# Lecture Notes: A Minibinder on a Bacterial UspA Domain

The target is a UspA domain-containing protein from Bacteria, a member of the universal stress protein family. The binder is a minibinder of 64 residues.

Target sequence: MVKIERVLVPVDGSDSSKNAAKYAAHLLNARNPTLYLLHVVEAVNMAIGGESAEELRKANEAKAMALLEEYRKMVEACGFKNTELLARSGRRPDYVILNTQEELDCDMIIIGSRGQSALENVVMGSVVTGVLEEATCPVLVTRNLRGRYLEEATGL

Starting binder sequence: SRRERLLEEYERLIASGEPIIVSTLEELMEVIDILVSTGKYPNWTFEVEEEDDNFLLYAEEQKR

The two are predicted to dock like this:
């Protein structure tokens, strides 16, 4: 039996990443690994003055944590509570994901097939493609989920 | 063993480009567990989608 103890789930507010997070919660419930919910924060343009740049950085971090808290609640509604929230800055989300997986020694990445800004006709987003090209652990890409298990978790 | 028979079937489906079809998430996790634990390379790429009441798992072993 393979050991799955730490799972990385990148999230960006998209429906694809919401479905991926809920799917991970249901899929992994019995094994109860640590789910690391990761949001990659856009880098702040440092050409702005120091105080304004710091205020923007703090605001971006607060937004990232608010988003991650919403994902934590979503996953908890699925019955999964062993979560950690990570906000990390970078220009290349695929590299931030890959570096985070390696740093934390995650056993698996679960990721939605498309991100927030993906074009309607794109089957697989550029971030996912970059992750798949370089990952050194199993990657599960979730796609075309119809919500059989996802709607139950909303409780609405 | 049951595990060995399942692995032989999974490898056959993967070699032909066909999905492994299961009806529950518990079964899906079992497939992933078997493939990852017995593969020569740990770098699997899995893609999962739903069709009707089933999960279709496409798997590709990465050789890096």
């Amino acid at each position: 039996m393979v050991k799955i103890e730490r799972v990385l789930v990148p999230v960006d507010g998209s429906d694809s990443s919401k479905n991926a997070a809920k799917y991970a919660a249901h899929l992994l419930n019995a094994r109860n690994p640590t789910l690391y919910l990761l949001h990659v924060v856009e880098a702040v343009n440092m050409a702005i003055g120091g105080e304004s740049a710091e205020e923007l950085r703090k605001a971006n971090e607060a937004k990232a944590m608010a988003l991650l808290e919403e994902y934590r609640k979503m996953v908890e509604a699925c019955g999964f509570k062993n979560t950690e929230l990570l906000a990390r800055s970078g220009r290349r989300p695929d590299y931030v994901i890959l570096n985070t997986q390696e740093e934390l020694d995650c056993d698996m990445i679960i990721i939605g097939s498309r991100g927030q800004s993906a074009l309607e006709n794109v089957v697989m987003g550029s971030v996912v493609t970059g992750v798949l090209e370089e990952a050194t652990c199993p990657v599960l890409v979730t796609r075309n989920l119809r919500g059989r298990y996802l709607e139950e978790a909303t409780g609405l | 063993s049951r595990r060995e028979r399942l692995l032989e079937e999974y490898e056959r489906l993967i070699a032909s480009g066909e999905p492994i079809i299961v009806s529950t998430l518990e079964e899906l996790m079992e497939v992933i567990d078997i493939l990852v634990s017995t593969g020569k390379y740990p770098n699997w790429t899995f893609e999962v989608e739903e069709e009707d009441d089933n999960f279709l798992l496409y798997a590709e072993e990465q050789k890096r």

The site combines several kinds of surface. The target's helical residues Tyr23, His26, Leu27, Leu28 and Arg31 form a mostly apolar patch with a positive charge at one end. Its strand from Val139 to Arg143 offers backbone for pairing, with Leu140 as an apolar contact. Around these lie Met1 and Val2, the loop from Ala135 to Pro138, and the stretch from Asn144 to Tyr149.

The starting binder met the helical patch with its own helix, through Leu25, Leu28, Met29 and Asp33. Its strand, from Trp44 to Glu50, ran along the target's strand.

Every structure and every outcome below was computed, and no measurement has confirmed them. Each design was compared with the best one so far, called the reference.

## 1. Methionine in place of Thr45

Thr45 sat on the binder's strand, against the target's Leu132. With methionine there, predicted binding went down relative to the reference, which was kept. Met45 still touched Leu132 and added the target's Val141. However, the neighboring Asn43 lost its contact with the target's Thr136 and its hydrogen bond to the backbone of Cys137. The bulkier side chain may have disturbed that neighbor.

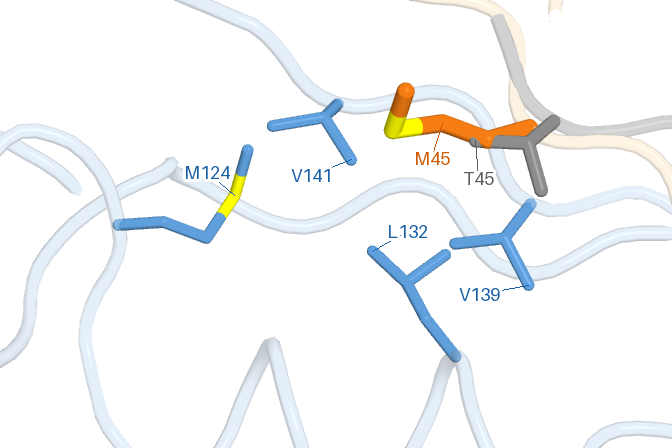
Methionine in place of Thr45, with the old side chain in gray, the new one in orange and the target's Met124, Leu132, Val139 and Val141 in blue. The close-ups each come from a single predicted structure, whose polar contacts are dashed; the text goes by what most predictions agree on, which may be fewer bonds.

## 2. Asparagine in place of Phe46

Phe46, in the middle of the binder's strand, lay against the target's Leu140, while its backbone paired with Val139 and Val141. With asparagine applied, binding was presumably much reduced, and the reference stayed. The modelled binder moved: residue 46 now paired with the target's Val141 and Arg143, and its side chain hydrogen-bonded to Tyr23. A small polar group probably could not replace the ring's apolar contact.

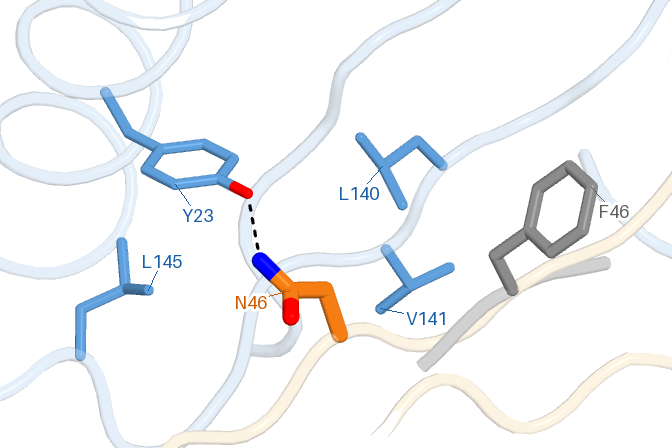
Asparagine in place of Phe46, with the old binder laid onto the new pose and the target's Tyr23, Leu140, Val141 and Leu145 drawn.

## 3. Asparagine in place of Met29, methionine in place of Phe46, arginine in place of Phe55

Met29, on the binder's helix, touched the target's Leu27 and Arg31. Phe46 covered Leu140, and Phe55 lay against Tyr23 and Tyr149. The target was predicted to find this design a far looser partner, so the reference did not change. Met46 kept the contacts of Phe46, but Asn29 kept only a hydrogen bond to Arg31, and Arg55 merely grazed the two tyrosines. Lost apolar contact is a likely cause, though the three changes cannot be separated.

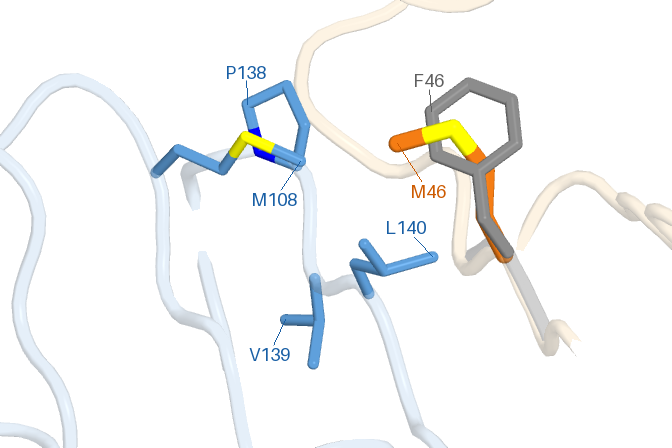
Methionine in place of Phe46, with the target's Met108, Pro138, Val139 and Leu140.

## 4. Leucine in place of Thr24

Thr24, in a binder loop, had only slight contact with the target's Tyr149. The leucine variant was predicted to be about the same as the reference in binding, and it was not carried forward. Leu24 made no lasting contact with the target. A position so far out of the interface probably has little influence on it.

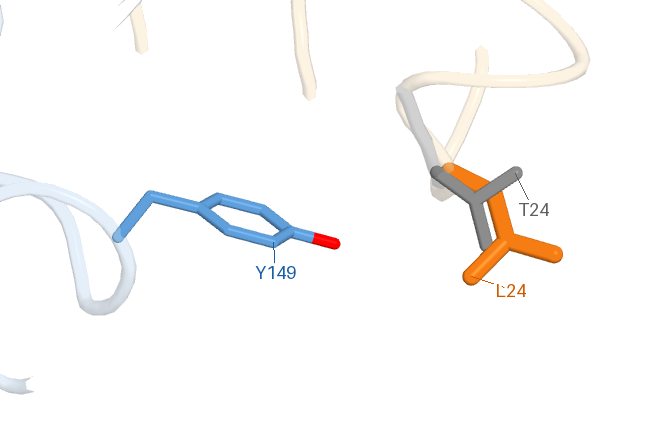
Leucine in place of Thr24, with the target's Tyr149.

## 5. Isoleucine in place of Leu28, tyrosine in place of Phe46, serine in place of Asp53

Leu28 touched the target's Tyr23 and Leu27, Phe46 covered Leu140, and Asp53 formed a salt bridge with Arg148. With all three changes on the binder, predicted binding was far down, and the reference was retained. Ile28 lost Tyr23, Ser53 hardly reached Arg148, and the binder's unchanged Asp33 lost its salt bridge with the target's Arg31. Tyr46 kept the earlier contacts. Weaker charge pairing may have contributed, but no single change can be blamed.

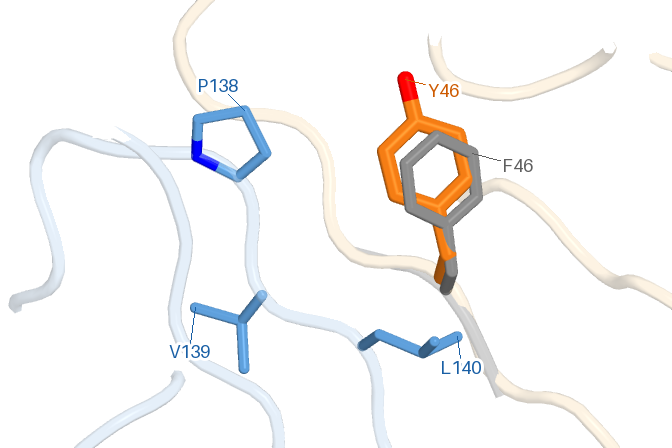
Tyrosine in place of Phe46, with the target's Pro138, Val139 and Leu140.

## 6. Glutamate in place of Ser37, leucine in place of Val48, arginine in place of Gln62

Ser37 touched the target's Val2. Val48 lay against Tyr23, Leu140 and Thr142, and Gln62 had no lasting contact. With these changes applied, binding was presumably enhanced, and this design became the new reference. Glu37 hydrogen-bonded to the backbone of the target's Met1, Leu48 moved its contact to Thr142 and Leu145, and Arg62 hydrogen-bonded to the backbone of Ala135 and Cys137. The long, polar arginine probably suits that loop, but the gain belongs to the group.

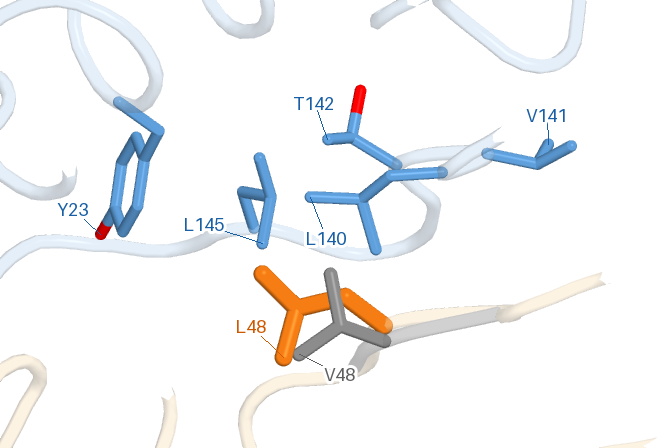
Leucine in place of Val48, with the target's Tyr23, Leu140, Val141, Thr142 and Leu145.

## 7. Valine in place of Pro42

Pro42, in the loop before the binder's strand, only brushed the target's Thr136, Cys137 and Pro138. With valine there, the target was predicted to find the binder a tighter partner, and the valine was carried forward in a new reference. The backbone of Val42 now paired with that of Cys137. The binder's Met29, Ile32 and Val36 also gained contacts with the target's Leu28, Leu27 and Ile4. The added backbone pairing is a plausible reason for the gain.

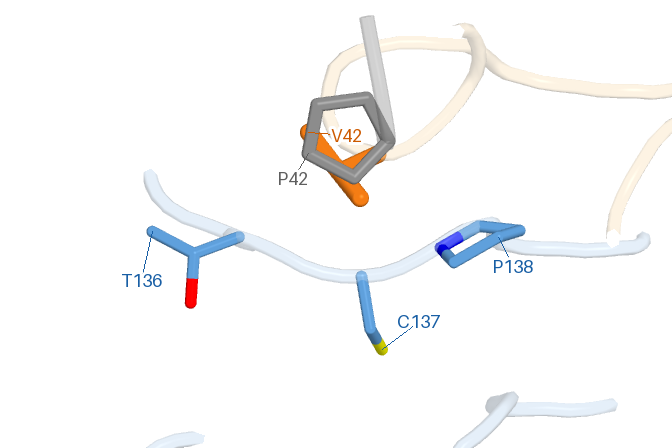
Valine in place of Pro42, with the target's Thr136, Cys137 and Pro138.

## 8. Aspartate in place of Glu49

Glu49, on the binder's strand, held the target's Arg143 in a salt bridge. The aspartate variant was predicted to be a far weaker binder than the reference, which remained in place. The binder shifted in the model, Asp49 made no lasting contact, and Val42 lost its pairing with Cys137. Aspartate carries the same charge on a shorter side chain, so reach probably mattered here.

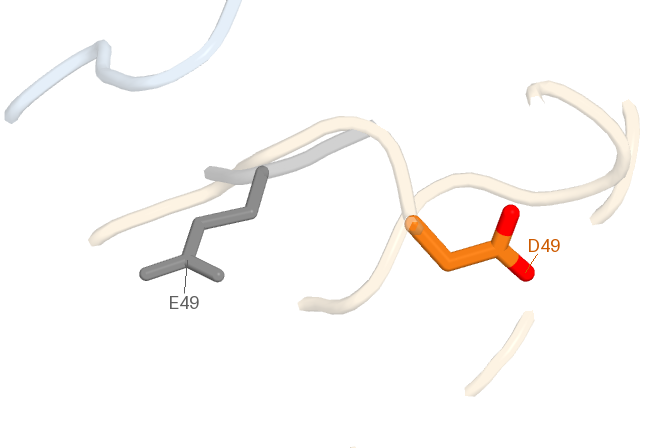
Aspartate in place of Glu49, with the old binder laid onto the new pose and no target residue close enough to be drawn.

## 9. Lysine in place of Met29

In the reference, Met29 rested on the target's Leu27, Leu28 and Arg31. With lysine on the binder instead, predicted binding was down, and methionine was kept. Lys29 still touched Leu27 and hydrogen-bonded to the backbone of His26, but it lost Leu28 and Arg31. A charged side chain probably suits this mostly apolar patch less well.

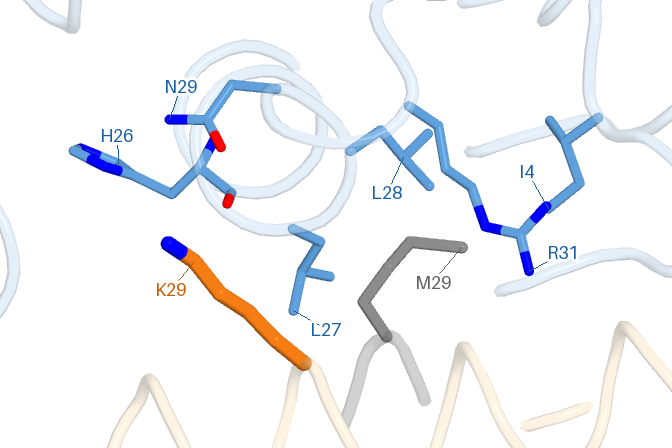
Lysine in place of Met29, with the target's Ile4, His26, Leu27, Leu28, Asn29 and Arg31.

## 10. Histidine in place of Arg64

Arg64, the binder's last residue, had no lasting contact with the target in the reference. With histidine applied, binding was presumably maintained at about the same level, and the reference stood. His64 made no lasting contact either, which would explain the small effect.

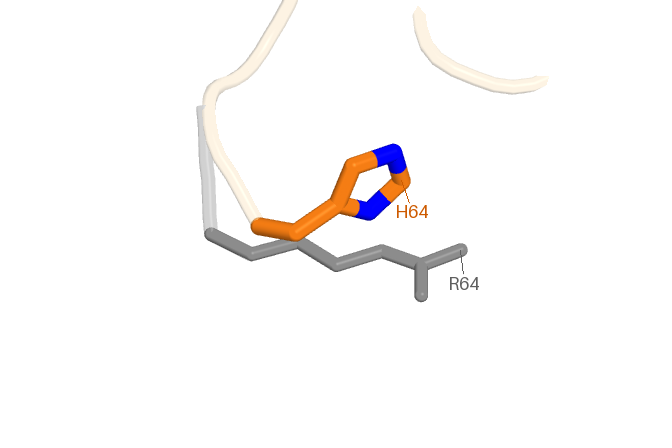
Histidine in place of Arg64, with no target residue close enough to be drawn.

## 11. Aspartate in place of Glu47

Glu47 formed a salt bridge with the target's Arg143, as Glu49 did. The target was predicted to find the aspartate variant a nearly unchanged partner, and the reference was not replaced. Asp47 had only faint contact with Met124, Val141 and Arg143. Glu49 may have been enough to hold the arginine.

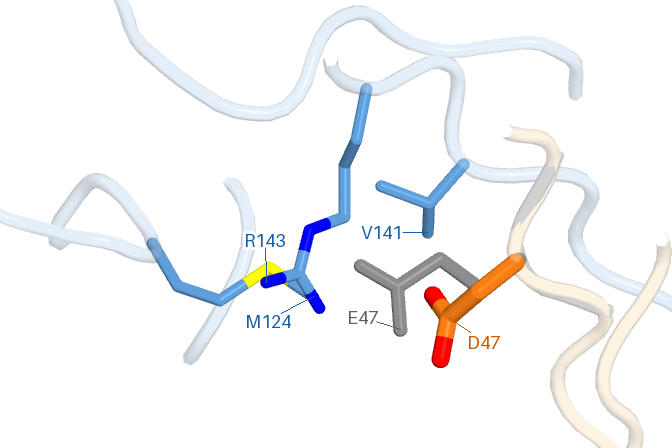
Aspartate in place of Glu47, with the target's Met124, Val141 and Arg143.

## 12. Isoleucine in place of Thr45, glutamine in place of Glu47, valine in place of Arg62

Thr45 touched the target's Leu132, and Glu47 paired with Arg143. Arg62 hydrogen-bonded to the backbone of Leu132, Ala135 and Cys137. This variant was predicted to be a weaker binder than the reference, which was kept. Ile45 still met Leu132 and Gln47 hydrogen-bonded to Arg143, but Val62 only skimmed Leu132 and Glu133. Valine's side chain cannot hydrogen-bond, a likely part of the loss, although the changes came together.

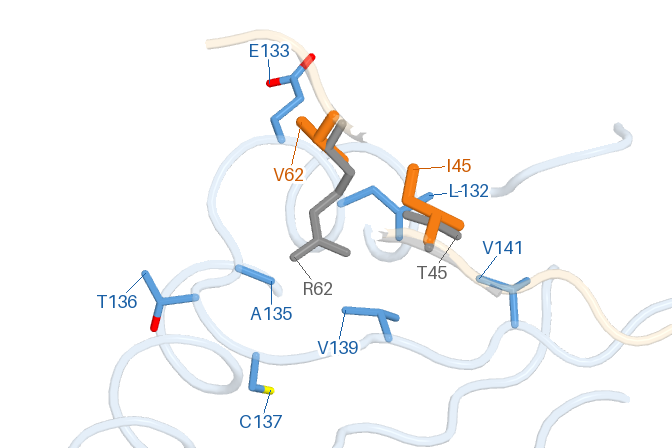
Valine in place of Arg62 and isoleucine in place of Thr45, with the target's Leu132, Glu133, Ala135, Thr136, Cys137, Val139 and Val141.

## 13. Glutamine in place of Leu25, isoleucine in place of Met29, proline in place of Asp53

Leu25 was surrounded by the target's Tyr23, His26, Leu27 and Tyr149. Met29 lay on Leu27, Leu28 and Arg31, while Asp53 hardly touched Arg148. With these changes on the binder, predicted binding was far down, and the reference held. The binder could no longer be placed reliably, so its new contacts cannot be read. Polar glutamine in an apolar setting is one possible cause among the three changes.

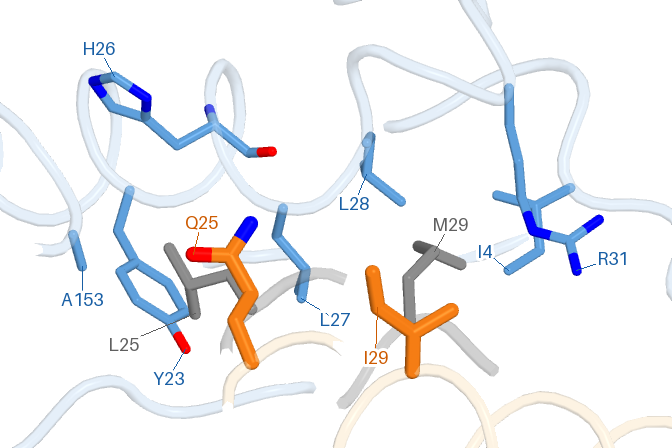
Glutamine in place of Leu25 and isoleucine in place of Met29, with the target's Ile4, Tyr23, His26, Leu27, Leu28, Arg31 and Ala153.

## 14. Leucine in place of Phe46, methionine in place of Leu48, tyrosine in place of Phe55

Phe46 touched the target's Pro138 and Leu140, Leu48 touched Thr142 and Leu145, and Phe55 met Tyr23 and Tyr149. With the changes applied, binding was presumably reduced, and the reference was unchanged. The binder moved, and Leu46 paired with Val141 and Arg143, as Asn46 had done earlier. Met48 lost its backbone pairing, and Tyr55 lost Tyr149. Losing the ring at 46 may have loosened the strand's placement, but the group hides each share.

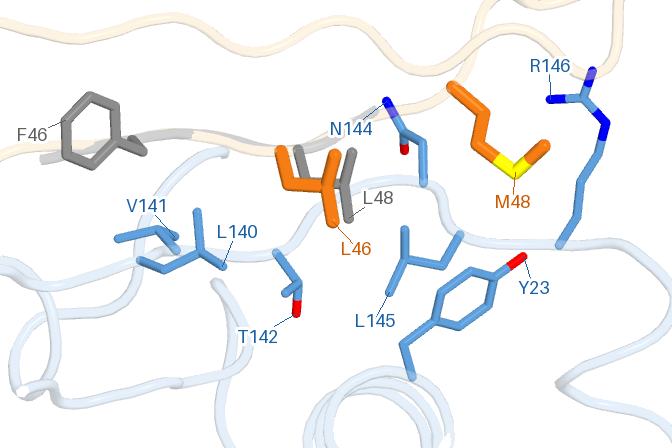
Leucine in place of Phe46 and methionine in place of Leu48, with the old binder laid onto the new pose and the target's Tyr23, Leu140, Val141, Thr142, Asn144, Leu145 and Arg146 drawn.

## 15. Arginine in place of Tyr41, glutamine in place of Phe46, glycine in place of Leu48

Tyr41 had slight contact with the target's Pro138. Phe46 covered Pro138 and Leu140, and Leu48 covered Thr142 and Leu145. The target was predicted to find this design a far looser partner, and the reference stayed. No trustworthy placement emerged, so the new contacts are unknown. Two apolar side chains had gone from the strand, which probably weakened its hold.

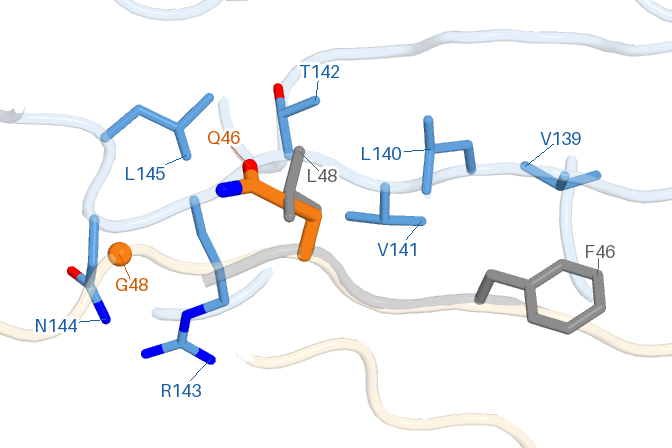
Glutamine in place of Phe46 and glycine in place of Leu48, with the variant laid onto the earlier design's pose and the target's Val139, Leu140, Val141, Thr142, Arg143, Asn144 and Leu145 drawn.

## 16. Alanine in place of Glu37

In the reference, Glu37 touched the target's Met1, and its backbone paired with that of Val2. The alanine variant was predicted to be about the same as the reference in binding, so glutamate was kept. Ala37 preserved both contacts, which suggests that the acidic group added little here.

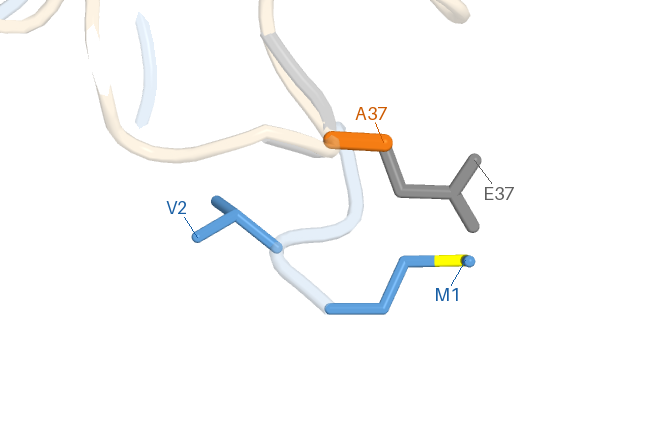
Alanine in place of Glu37, with the target's Met1 and Val2.

## 17. Serine in place of Glu37, proline in place of Val42, valine in place of Leu48

These changes restored the starting residues at three positions, leaving Arg62 as the only difference from the starting binder. Glu37 had met Met1 and Val2 of the target, Val42 had paired with Cys137, and Leu48 had touched Thr142 and Leu145. On the binder together, they took predicted binding far down, and the reference was kept. The pairing with Cys137 disappeared, and Val48 returned to Tyr23, Leu140 and Thr142. Arg62 alone therefore seems unable to account for the earlier gains.

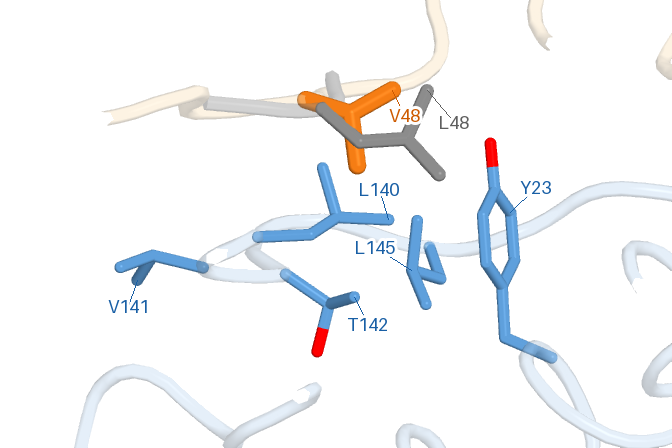
Valine in place of Leu48, with the target's Tyr23, Leu140, Val141, Thr142 and Leu145.

## The final design

The best design was the reference reached with valine at position 42. It also carried Glu37, Leu48 and Arg62, and it was predicted to bind far better than the starting binder.

Final binder sequence: SRRERLLEEYERLIASGEPIIVSTLEELMEVIDILVETGKYVNWTFELEEEDDNFLLYAEERKR

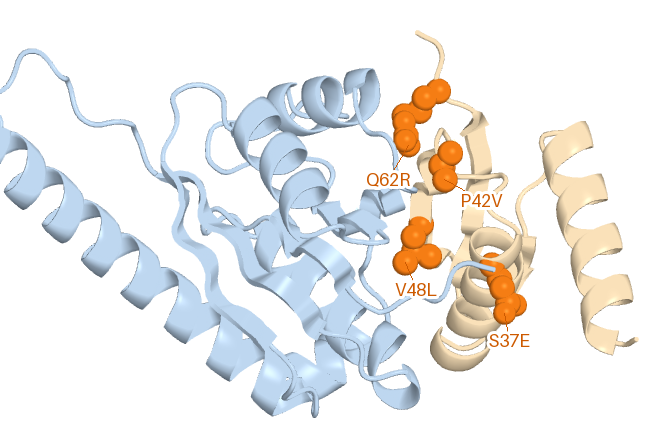
The whole final complex, with the target in pale blue, the binder in pale orange and the side chains that differ from the start as orange spheres.

## What this target wants from a binder

The predictions favor a strand that pairs with the target's Val139 to Arg143 and carries phenylalanine at binder position 46, over Leu140. Asparagine there was costly by itself, and methionine, tyrosine, leucine and glutamine all appeared in weaker groups. Position 48 seems to suit leucine, though it was only ever changed in company.

Target Arg143 calls for an acidic partner with enough reach. Glutamate was clearly preferred to aspartate at 49, while 47 tolerated the shorter acid. Thr45 is best left alone: methionine weakened the design, and isoleucine belonged to a group that did.

Against the target's helical patch, the predictions favor methionine at 29 over lysine, and probably an apolar residue at 25. Near Cys137, valine at 42 was better than proline. Arginine at 62 looks useful for reaching the backbone of the nearby loop, but its share was never isolated. Positions 24 and 64 appear to matter little, and 37 accepted alanine as readily as glutamate.

The main things to avoid are polar side chains over Leu140, a shortened acid at 49 and a charge at 29.